# Mutational analysis of a minibinder against an antirepressor domain

The target was the antirepressor protein C-terminal domain-containing protein from Pseudomonadota.

Target sequence: MNAIVNTNIQTMTSLEISELVEKRHDNVKRTIESLVNTGVIVQPQIEDGIKSANGIVPKVYVFTGEQGKRDSIIVVAQLCPEFTARLVDRWQELEEQISSKIIAMPNFSDPVEAARAWADQVEAKRLACKERDHAIETKAHISDKKTATAMATASVKSRQAEKLKEQLGESKNYASVKAVESKTGRKFNWRELKKWCVEHGKKIKDIADANYGTVKIYHKDAWNAVYGINLKNIFS

Starting binder sequence: SEAEERKAQFQIAVFAEQFMPALNRYFAASGGRFSEAEKDEARRRVEDIQNEGEEQANFDGFTARLAELVRELQ

A model of the two together, with the target as the first chain:
């Protein structure tokens, strides 16, 4: 069962819940403790959190596995009932578009059914990820070691054209994951690009997109550092 | 905001985990209409839609893309 170590949200901490629902961490911990005391959820693991700027290491609750997923959803639903309402609304809209379909709405208020559905998904995903991971590991490394010489200065007269390309997510300074995947035929992990950008103080920009309203574009330095991709070479 | 993005990503993850078993029940009830390869491709597309939606932190876009997939499977 490998879904837990994947990038899926299968592990949740009380600190992450507090950030998600925009409540104080102490309030979230009290809610968790109340739910444990009433027997609604199982006592989650307690771990040291990240050391704060003033040197304090807070204790956090950690939800893992099937029980933790069920319990974290209950905690979020208690702290943020609009979360559950939105899931129900969107599922009802999907059912309306499919009318007479055999896809039945899950009971989002029934954690036992949610846990069983999660277990079934983990089994199917484990098989698919195994085959997918094998295919990805056999990918050829595409970056060309004789890529362009580094140039500090761009032509001023091409600045307007480059801004338009940036708005399309296909510029030599910023590119979307989808644009680079289309050009290179490779798959990339947006989480690694985001991580690098955050660590190095590079902004992640948004551009208009027909499917999502906006999509993210990542700085050329992230593409180069994480994947060895030179945007100038693929978006001229 | 960062909190809104995490909320959308959590919503997407929870929704996708509920959707996948529903999709598998649909396939089980379909009487051999789909090959195992077709079922696996559909599951892969759900995973890709989830990944894209989580990147953009856009629950509504994610559910719209799932609706497109369901229409194709009819």
């Amino acid at each position: 069962m490998n879904a837990i170590v994947n990038t899926n949200i299968q592990t949740m901490t009380s600190l992450e819940i507090s950030e998600l629902v925009e409540k104080r961490h102490d309030n979230v911990k009290r809610t968790i403790e109340s739910l444990v005391n009433t027997g609604v959820i199982v006592q989650p693991q307690i771990e040291d959190g990240i050391k704060s700027a003033n040197g304090i290491v807070p204790k956090v609750y950690v939800f893992t596995g099937e029980q933790g997923k069920r319990d974290s959803i209950i905690v979020v639903a208690q702290l943020c009932p609009e979360f559950t309402a939105r899931l129900v609304d969107r599922w009802q809209e999907l059912e309306e578009q499919i009318s007479s379909k055999i896809i039945a709405m899950p009971n989002f208020s029934d954690p036992v059914e949610a846990a069983r559905a999660w277990a079934d998904q983990v089994e199917a995903k484990r098989l698919a990820c195994k085959e997918r991971d094998h295919a990805i590991e056999t990918k050829a490394h595409i970056s060309d070691k004789k890529t362009a010489t580094a140039m500090a200065t761009a032509s001023v007269k091409s600045r307007q054209a480059e801004k338009l390309k940036e708005q399309l997510g296909e510029s030599k300074n910023y590119a979307s994951v989808k644009a680079v995947e289309s050009k290179t035929g490779r798959k990339f992990n947006w989480r690694e690009l985001k991580k690098w950008c955050v660590e190095h103080g590079k902004k992640i920009k948004d551009i208009a997109d027909a499917n999502y309203g906006t999509v993210k574009i990542y700085h050329k330095d992230a593409w180069n550092a994480v994947y060895g991709i030179n945007l100038k070479n693929i978006f001229s | 905001s960062e909190a809104e993005e995490r909320k959308a990503q959590f919503q997407i993850a929870v929704f996708a985990e509920q959707f996948m078993p529903a999709l598998n029940r649909y396939f089980a009830a379909s009487g051999g209409r789909f090959s195992e390869a077709e079922k696996d491709e559909a599951r892969r597309r759900v995973e890709d839609i989830q990944n894209e939606g989580e990147e953009q932190a856009n629950f509504d876009g994610f559910t719209a893309r799932l609706a497109e997939l369901v229409r194709e499977l009819q």

All structures and binding outcomes were computed rather than measured.

## Trial 1

Mutating binder Glu55 to Met and Thr63 to Glu was predicted to be very harmful. Glu55 had rested against target Trp190 and Tyr218, forming a hydrogen bond with the tyrosine that methionine is poorly suited to replace. Thr63 had contacted target Arg90. The mutant could not be placed reliably, leaving the cause unresolved.

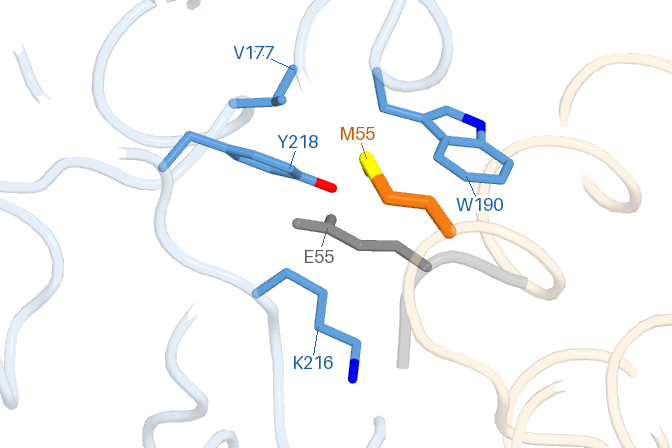
Glu55 to Met near target Trp190 and Tyr218, with the old side chain gray, the new one orange and target residues blue. In every panel, a dashed line is a polar contact in that particular model; the text follows the consensus of the predictions, so the two can differ.

## Trial 2

Lys7 to Leu, Gln11 to Glu and Gln18 to Met, all in binder helix 1, outperformed the starting design in silico and were retained. Leu7 offered target Leu20 a nonpolar partner. Glu11 gave up target Leu87 but paired with Arg86, which lost its salt bridge to binder Asp60. As the binder shifted, residue 18 moved from target Pro106, Phe108 and Ala114 to Trp91. Better hydrophobic matching may have contributed.

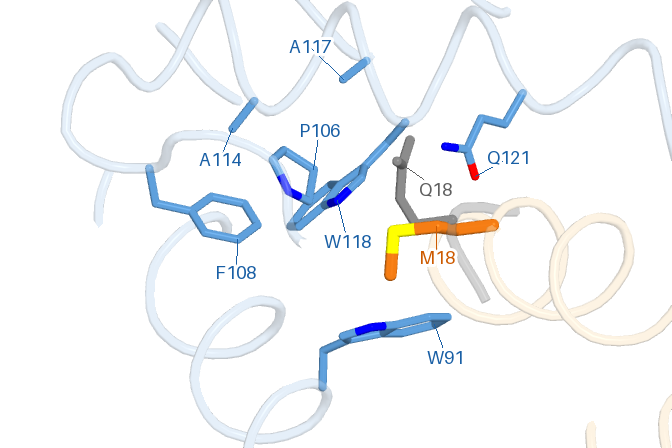
Gln18 to Met, with target Trp91, Pro106, Phe108 and Ala114.

## Trial 3

Binder mutations Glu4 to Arg, Arg6 to Met and Ile49 to Leu were predicted to be harmless, but brought no gain and were dropped. Met6 settled against target Leu20, which the arginine had only grazed. Residues 4 and 49 stayed peripheral, possibly explaining their tolerance.

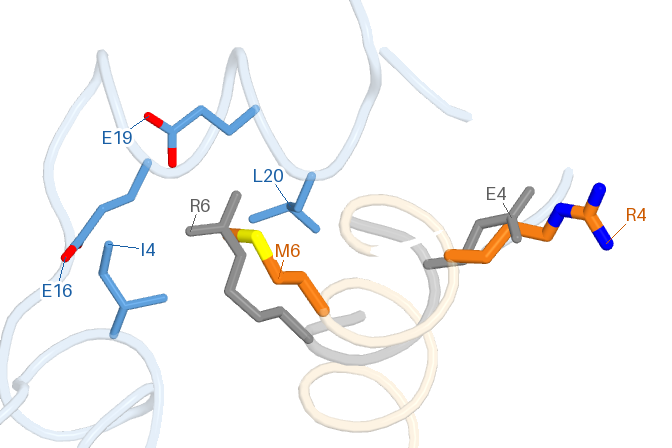
Arg6 to Met and Glu4 to Arg, near target Glu19 and Leu20.

## Trial 4

With Pro21 to His, Glu54 to Trp and Gln56 to Leu, the binder was less likely to bind, by the model. Residue 21 remained off the interface. In a shifted pose, Trp54 traded a salt bridge with target Arg191 for contact with Thr7. Leu56 lost the glutamine's packing against target Tyr212 and Val215 and its hydrogen bond to the Lys216 backbone. Binder Asn51 also released target Trp190, suggesting that helix 2 had lost its polar anchors.

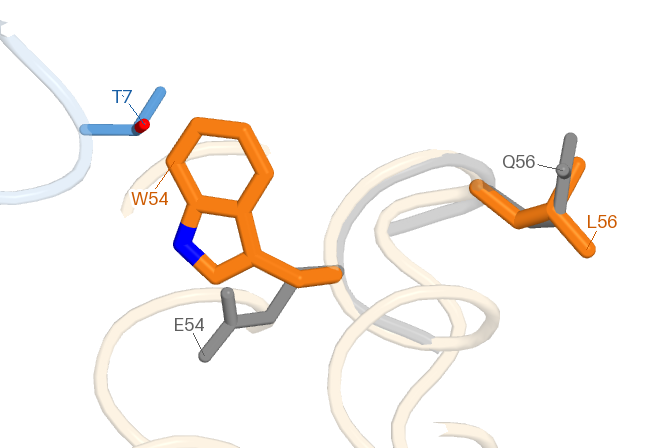
Glu54 to Trp and Gln56 to Leu with target Thr7, the old binder overlaid on the new pose.

## Trial 5

The combination of binder Glu11 to Ile, Glu17 to Asp and Met18 to Ile was computed to be unfavorable. Ile11 exchanged the salt bridge with target Arg86 for contact with Leu87. Asp17 kept target Lys69 and added Lys125, while Ile18 kept Trp91 and added Pro106 and Trp118. These contacts did not explain the decline, although isoleucine and aspartate generally suit helices less well than the residues they replaced.

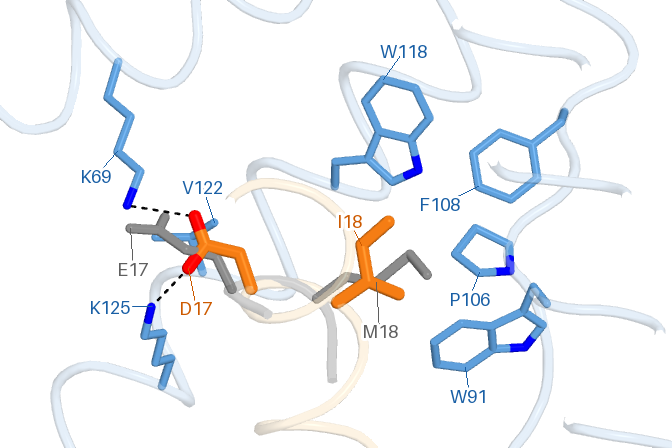
Glu17 to Asp and Met18 to Ile, with target Lys69, Trp91, Trp118 and Lys125.

## Trial 6

Binder Phe19 to Met, Arg43 to His and Glu55 to Asp were together expected to reduce affinity. Met19 held target Trp91 but lost Leu94, and residue 43 had no stable partner. Asp55 preserved the contacts with target Trp190 and Tyr218, but the binder moved, perhaps to accommodate the shorter acid.

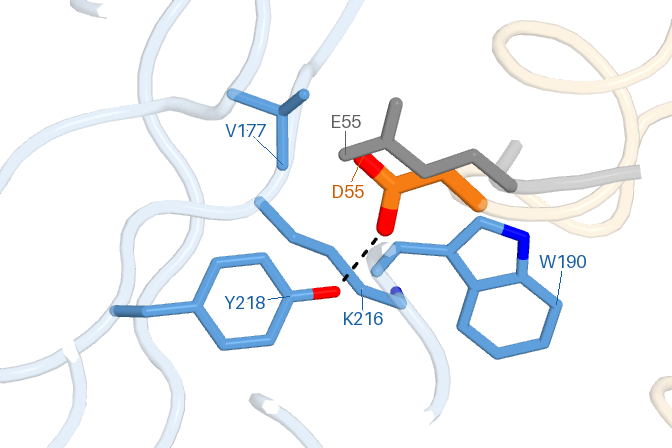
Glu55 to Asp, beside target Trp190 and Tyr218.

## Trial 7

Changing binder Arg6 to Lys and Glu41 to Asp left predicted binding essentially unchanged, and neither mutation was kept. Both conserved charge. Lys6 formed a salt bridge with target Glu19 to no evident benefit, while residue 41 stayed clear of the target.

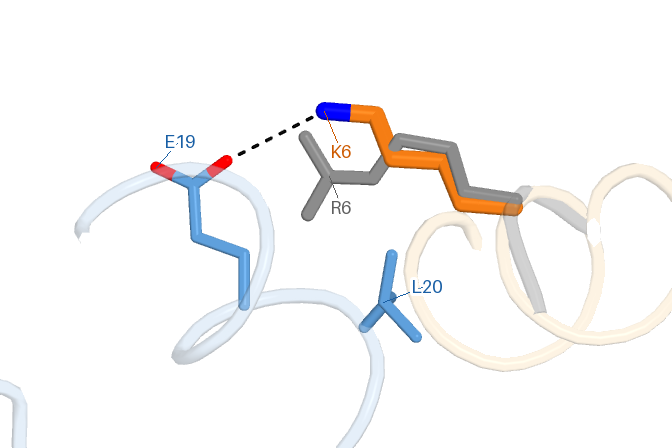
Arg6 to Lys, near target Glu19 and Leu20.

## Trial 8

A binder carrying Arg6 to Lys, Phe15 to Leu and Gly53 to Ala matched the best design so far in silico without replacing it. Lys6 again paired with target Glu19, and residue 53 still only brushed Tyr212. Leu15 lost target Arg90 but retained Leu87, Trp91 and Leu94, suggesting that this hydrophobic patch did not require an aromatic ring.

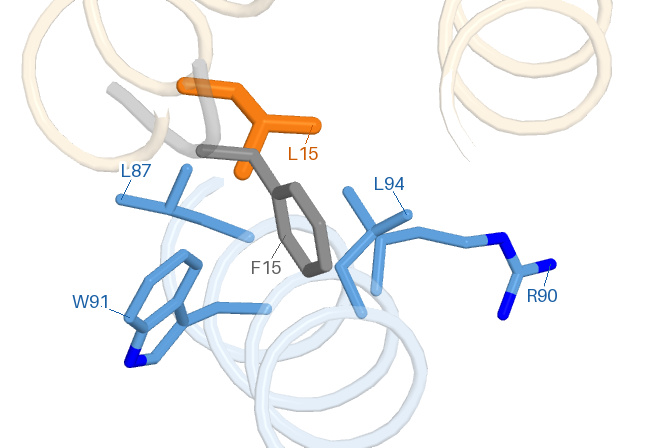
Phe15 to Leu, among target Leu87, Arg90, Trp91 and Leu94.

## Trial 9

Binder Phe15 to Met, Arg65 to Asn and Leu66 to Met were expected to reduce affinity sharply. Both Met15 and binder Phe19 lost target Leu94, although Met66 now packed against it. Residue 65 exchanged contact with target Asn211 for a hydrogen bond to Tyr212, and binder Glu52 lost its salt bridge with target Lys178. Poorer coverage of Leu94 by helix 1 was one possible cause.

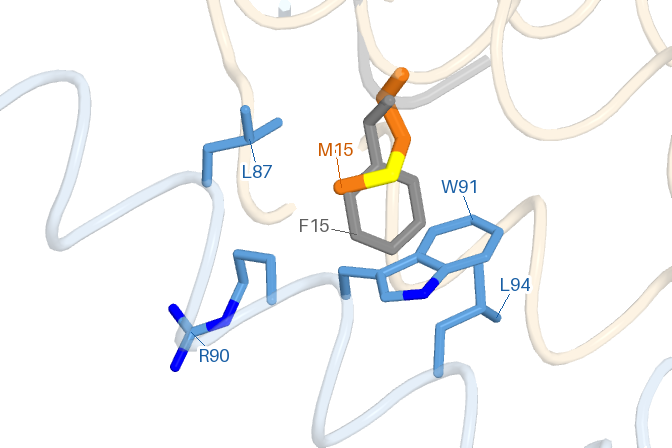
Phe15 to Met, among target Leu87, Arg90, Trp91 and Leu94.

## Trial 10

Binder Ala13 to Ser, Phe19 to Val and Gln74 to Thr were computed to be favorable, and the variant became the best design so far. Ser13 made no lasting contact. Val19 gave up target Trp91 and only skimmed Leu94, while Thr74 traded a hydrogen bond with Ser99 for packing against Lys101. The smaller valine may have let helix 1 reseat, as binder Ala22 reached target Leu94, binder Arg25 paired with target Glu95, and binder Tyr26 met target Lys101.

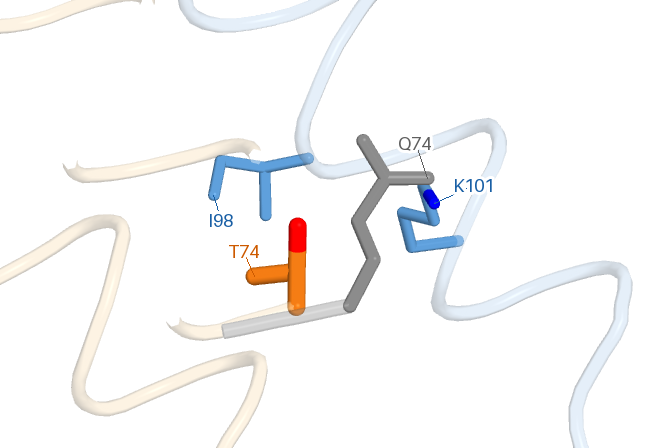
Gln74 to Thr near target Ile98 and Lys101, the old binder overlaid on the new pose.

## Trial 11

The binder with Leu23 to Phe, Arg33 to Ser and Thr63 to Val underperformed in silico. Phe23 lost a marginal contact with target Ile98, and Val63 stayed against Arg90. From a binder loop, Arg33 had lain against target Phe108 and Trp118 and hydrogen-bonded to Gln121 and the Ala117 backbone. The short serine kept none of this, probably accounting for much of the decline.

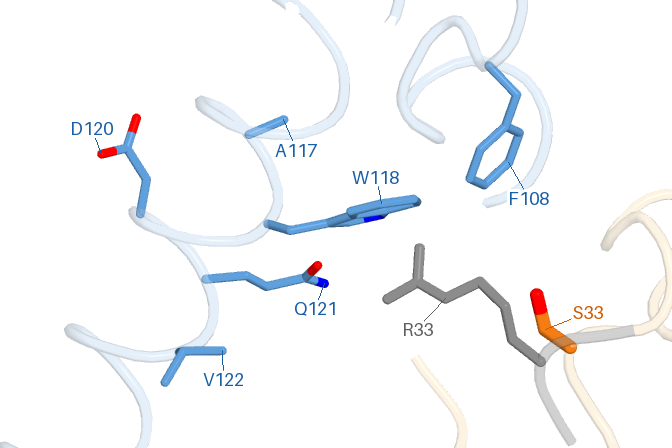
Arg33 to Ser, with target Phe108, Ala117, Trp118 and Gln121.

## Trial 12

Mutation of binder Ser13 to Met and Ala29 to Gly was predicted to be harmful. Met13 scarcely reached target Lys69. Glycine, which tends to destabilize helices, removed the methyl group that had contacted target Ile102 and Met105. Binder Ala22, Arg25 and Tyr26 also lost the contacts gained in trial 10, suggesting that this end of helix 1 had loosened.

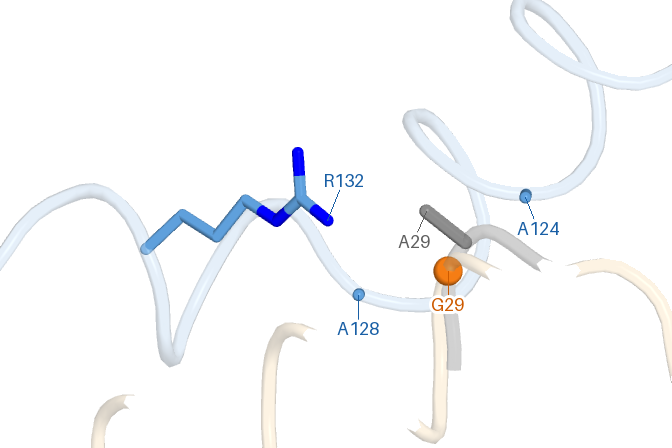
Ala29 to Gly with target Ala124, Ala128 and Arg132, the old binder overlaid on the new pose.

## Trial 13

By the model, Glu2 to Asp, Val14 to Ala and Leu23 to Arg made the binder less likely to bind. Neither Asp2 nor Arg23 engaged the target. Ala14 kept target Ile73 but exchanged Leu87 for Phe83, and may have underfilled this nonpolar site. Binder Ala22 and Tyr26 again lost target Leu94 and Lys101, respectively.

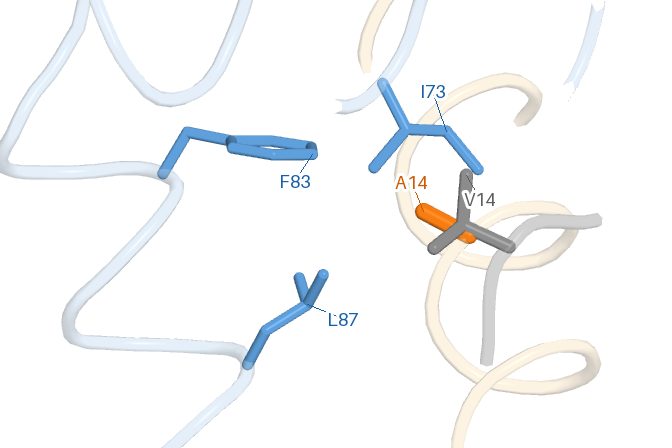
Val14 to Ala, among target Ile73, Phe83 and Leu87.

## Trial 14

Binder Glu47 to Ala, Glu54 to Arg and Ala67 to Met were computed to be neutral and were not carried forward. Residue 47 lay outside the interface. Arg54 replaced the salt bridge to target Arg191 with a close approach of like charges. Met67 swapped a backbone hydrogen bond to target Gln97 for packing against Glu93, Leu94 and Gln97, possibly offsetting the repulsion.

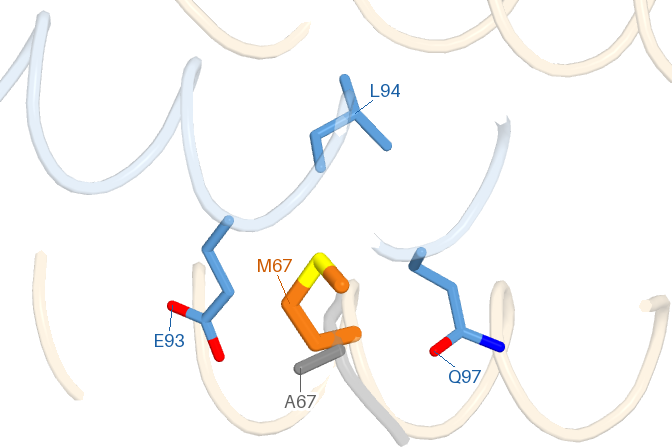
Ala67 to Met, beside target Glu93, Leu94 and Gln97.

## Trial 15

Mutating binder Glu5 to Ala, Glu47 to Lys and Glu72 to Arg caused marked underperformance in silico. Ala5 lost a salt bridge with target Lys194, Arg72 lost a faint contact with Arg132, and residue 47 still had no partner. The pose shifted, undoing the helix 1 contacts gained in trial 10. The added positive charge may have suited the target's many basic residues poorly.

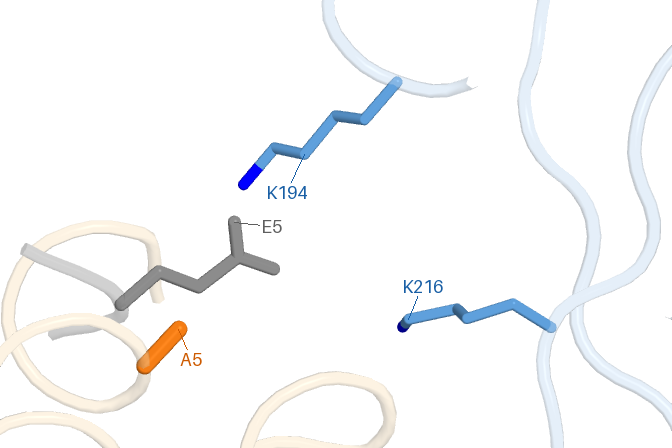
Glu5 to Ala, near target Lys194 and Lys216.

## Trial 16

Binder Glu11 to Leu and Ile49 to Leu were expected to enhance affinity and were adopted. Leu11 surrendered the salt bridge with target Arg86 but packed against Phe83, Arg86 and Leu87. Residue 49 remained at the fringe of target Tyr212, as in the neutral trial 3, so Leu11 was the likelier contributor. Ile11 had reached the same residues in the unfavorable trial 5, suggesting that side-chain shape or the accompanying mutations mattered.

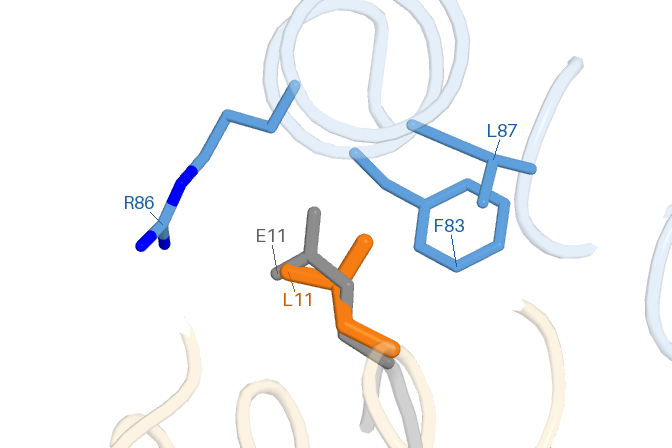
Glu11 to Leu, against target Phe83, Arg86 and Leu87.

## Final design and target preferences

The trial 16 variant was the best overall, with a confidently modelled interface, and far outperformed the starting design in silico. It carried the new residues Leu7, Leu11, Ser13, Met18, Val19, Leu49 and Thr74.

Final binder sequence: SEAEERLAQFLISVFAEMVMPALNRYFAASGGRFSEAEKDEARRRVEDLQNEGEEQANFDGFTARLAELVRELT

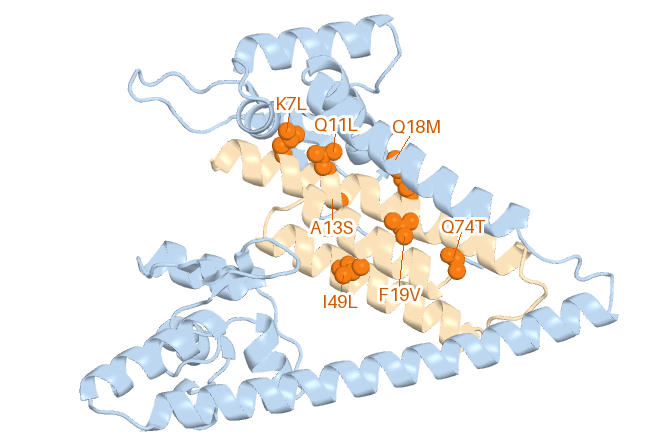
The final complex, with the target pale blue, the binder pale orange and side chains differing from the start as orange spheres.

Although no mutation was tested alone, the predictions favored a hydrophobic face on binder helix 1. Leu7, Phe10, Leu11, Val14, Phe15 and Met18 covered target Leu20, Ile73, Phe83, Leu87, Trp91 and Leu94, and leucine was tolerated at position 15. A compact Val19 accompanied contacts from binder Ala22, Tyr26 and Ala29 along target Leu94 to Met105.

Elsewhere, the favored designs kept polar side chains. Binder Arg33 lay against target Phe108, Trp118 and Gln121, while binder Asn51, Glu55 and Gln56 hydrogen-bonded to target Trp190, Tyr218 and the Lys216 backbone, respectively. Binder acids paired with target Lys69, Arg86, Arg132 and Lys178.

The predictions argued against shrinking binder residues 14, 29 or 33, making 55 or 56 nonpolar, or replacing several acids with neutral and basic residues at once.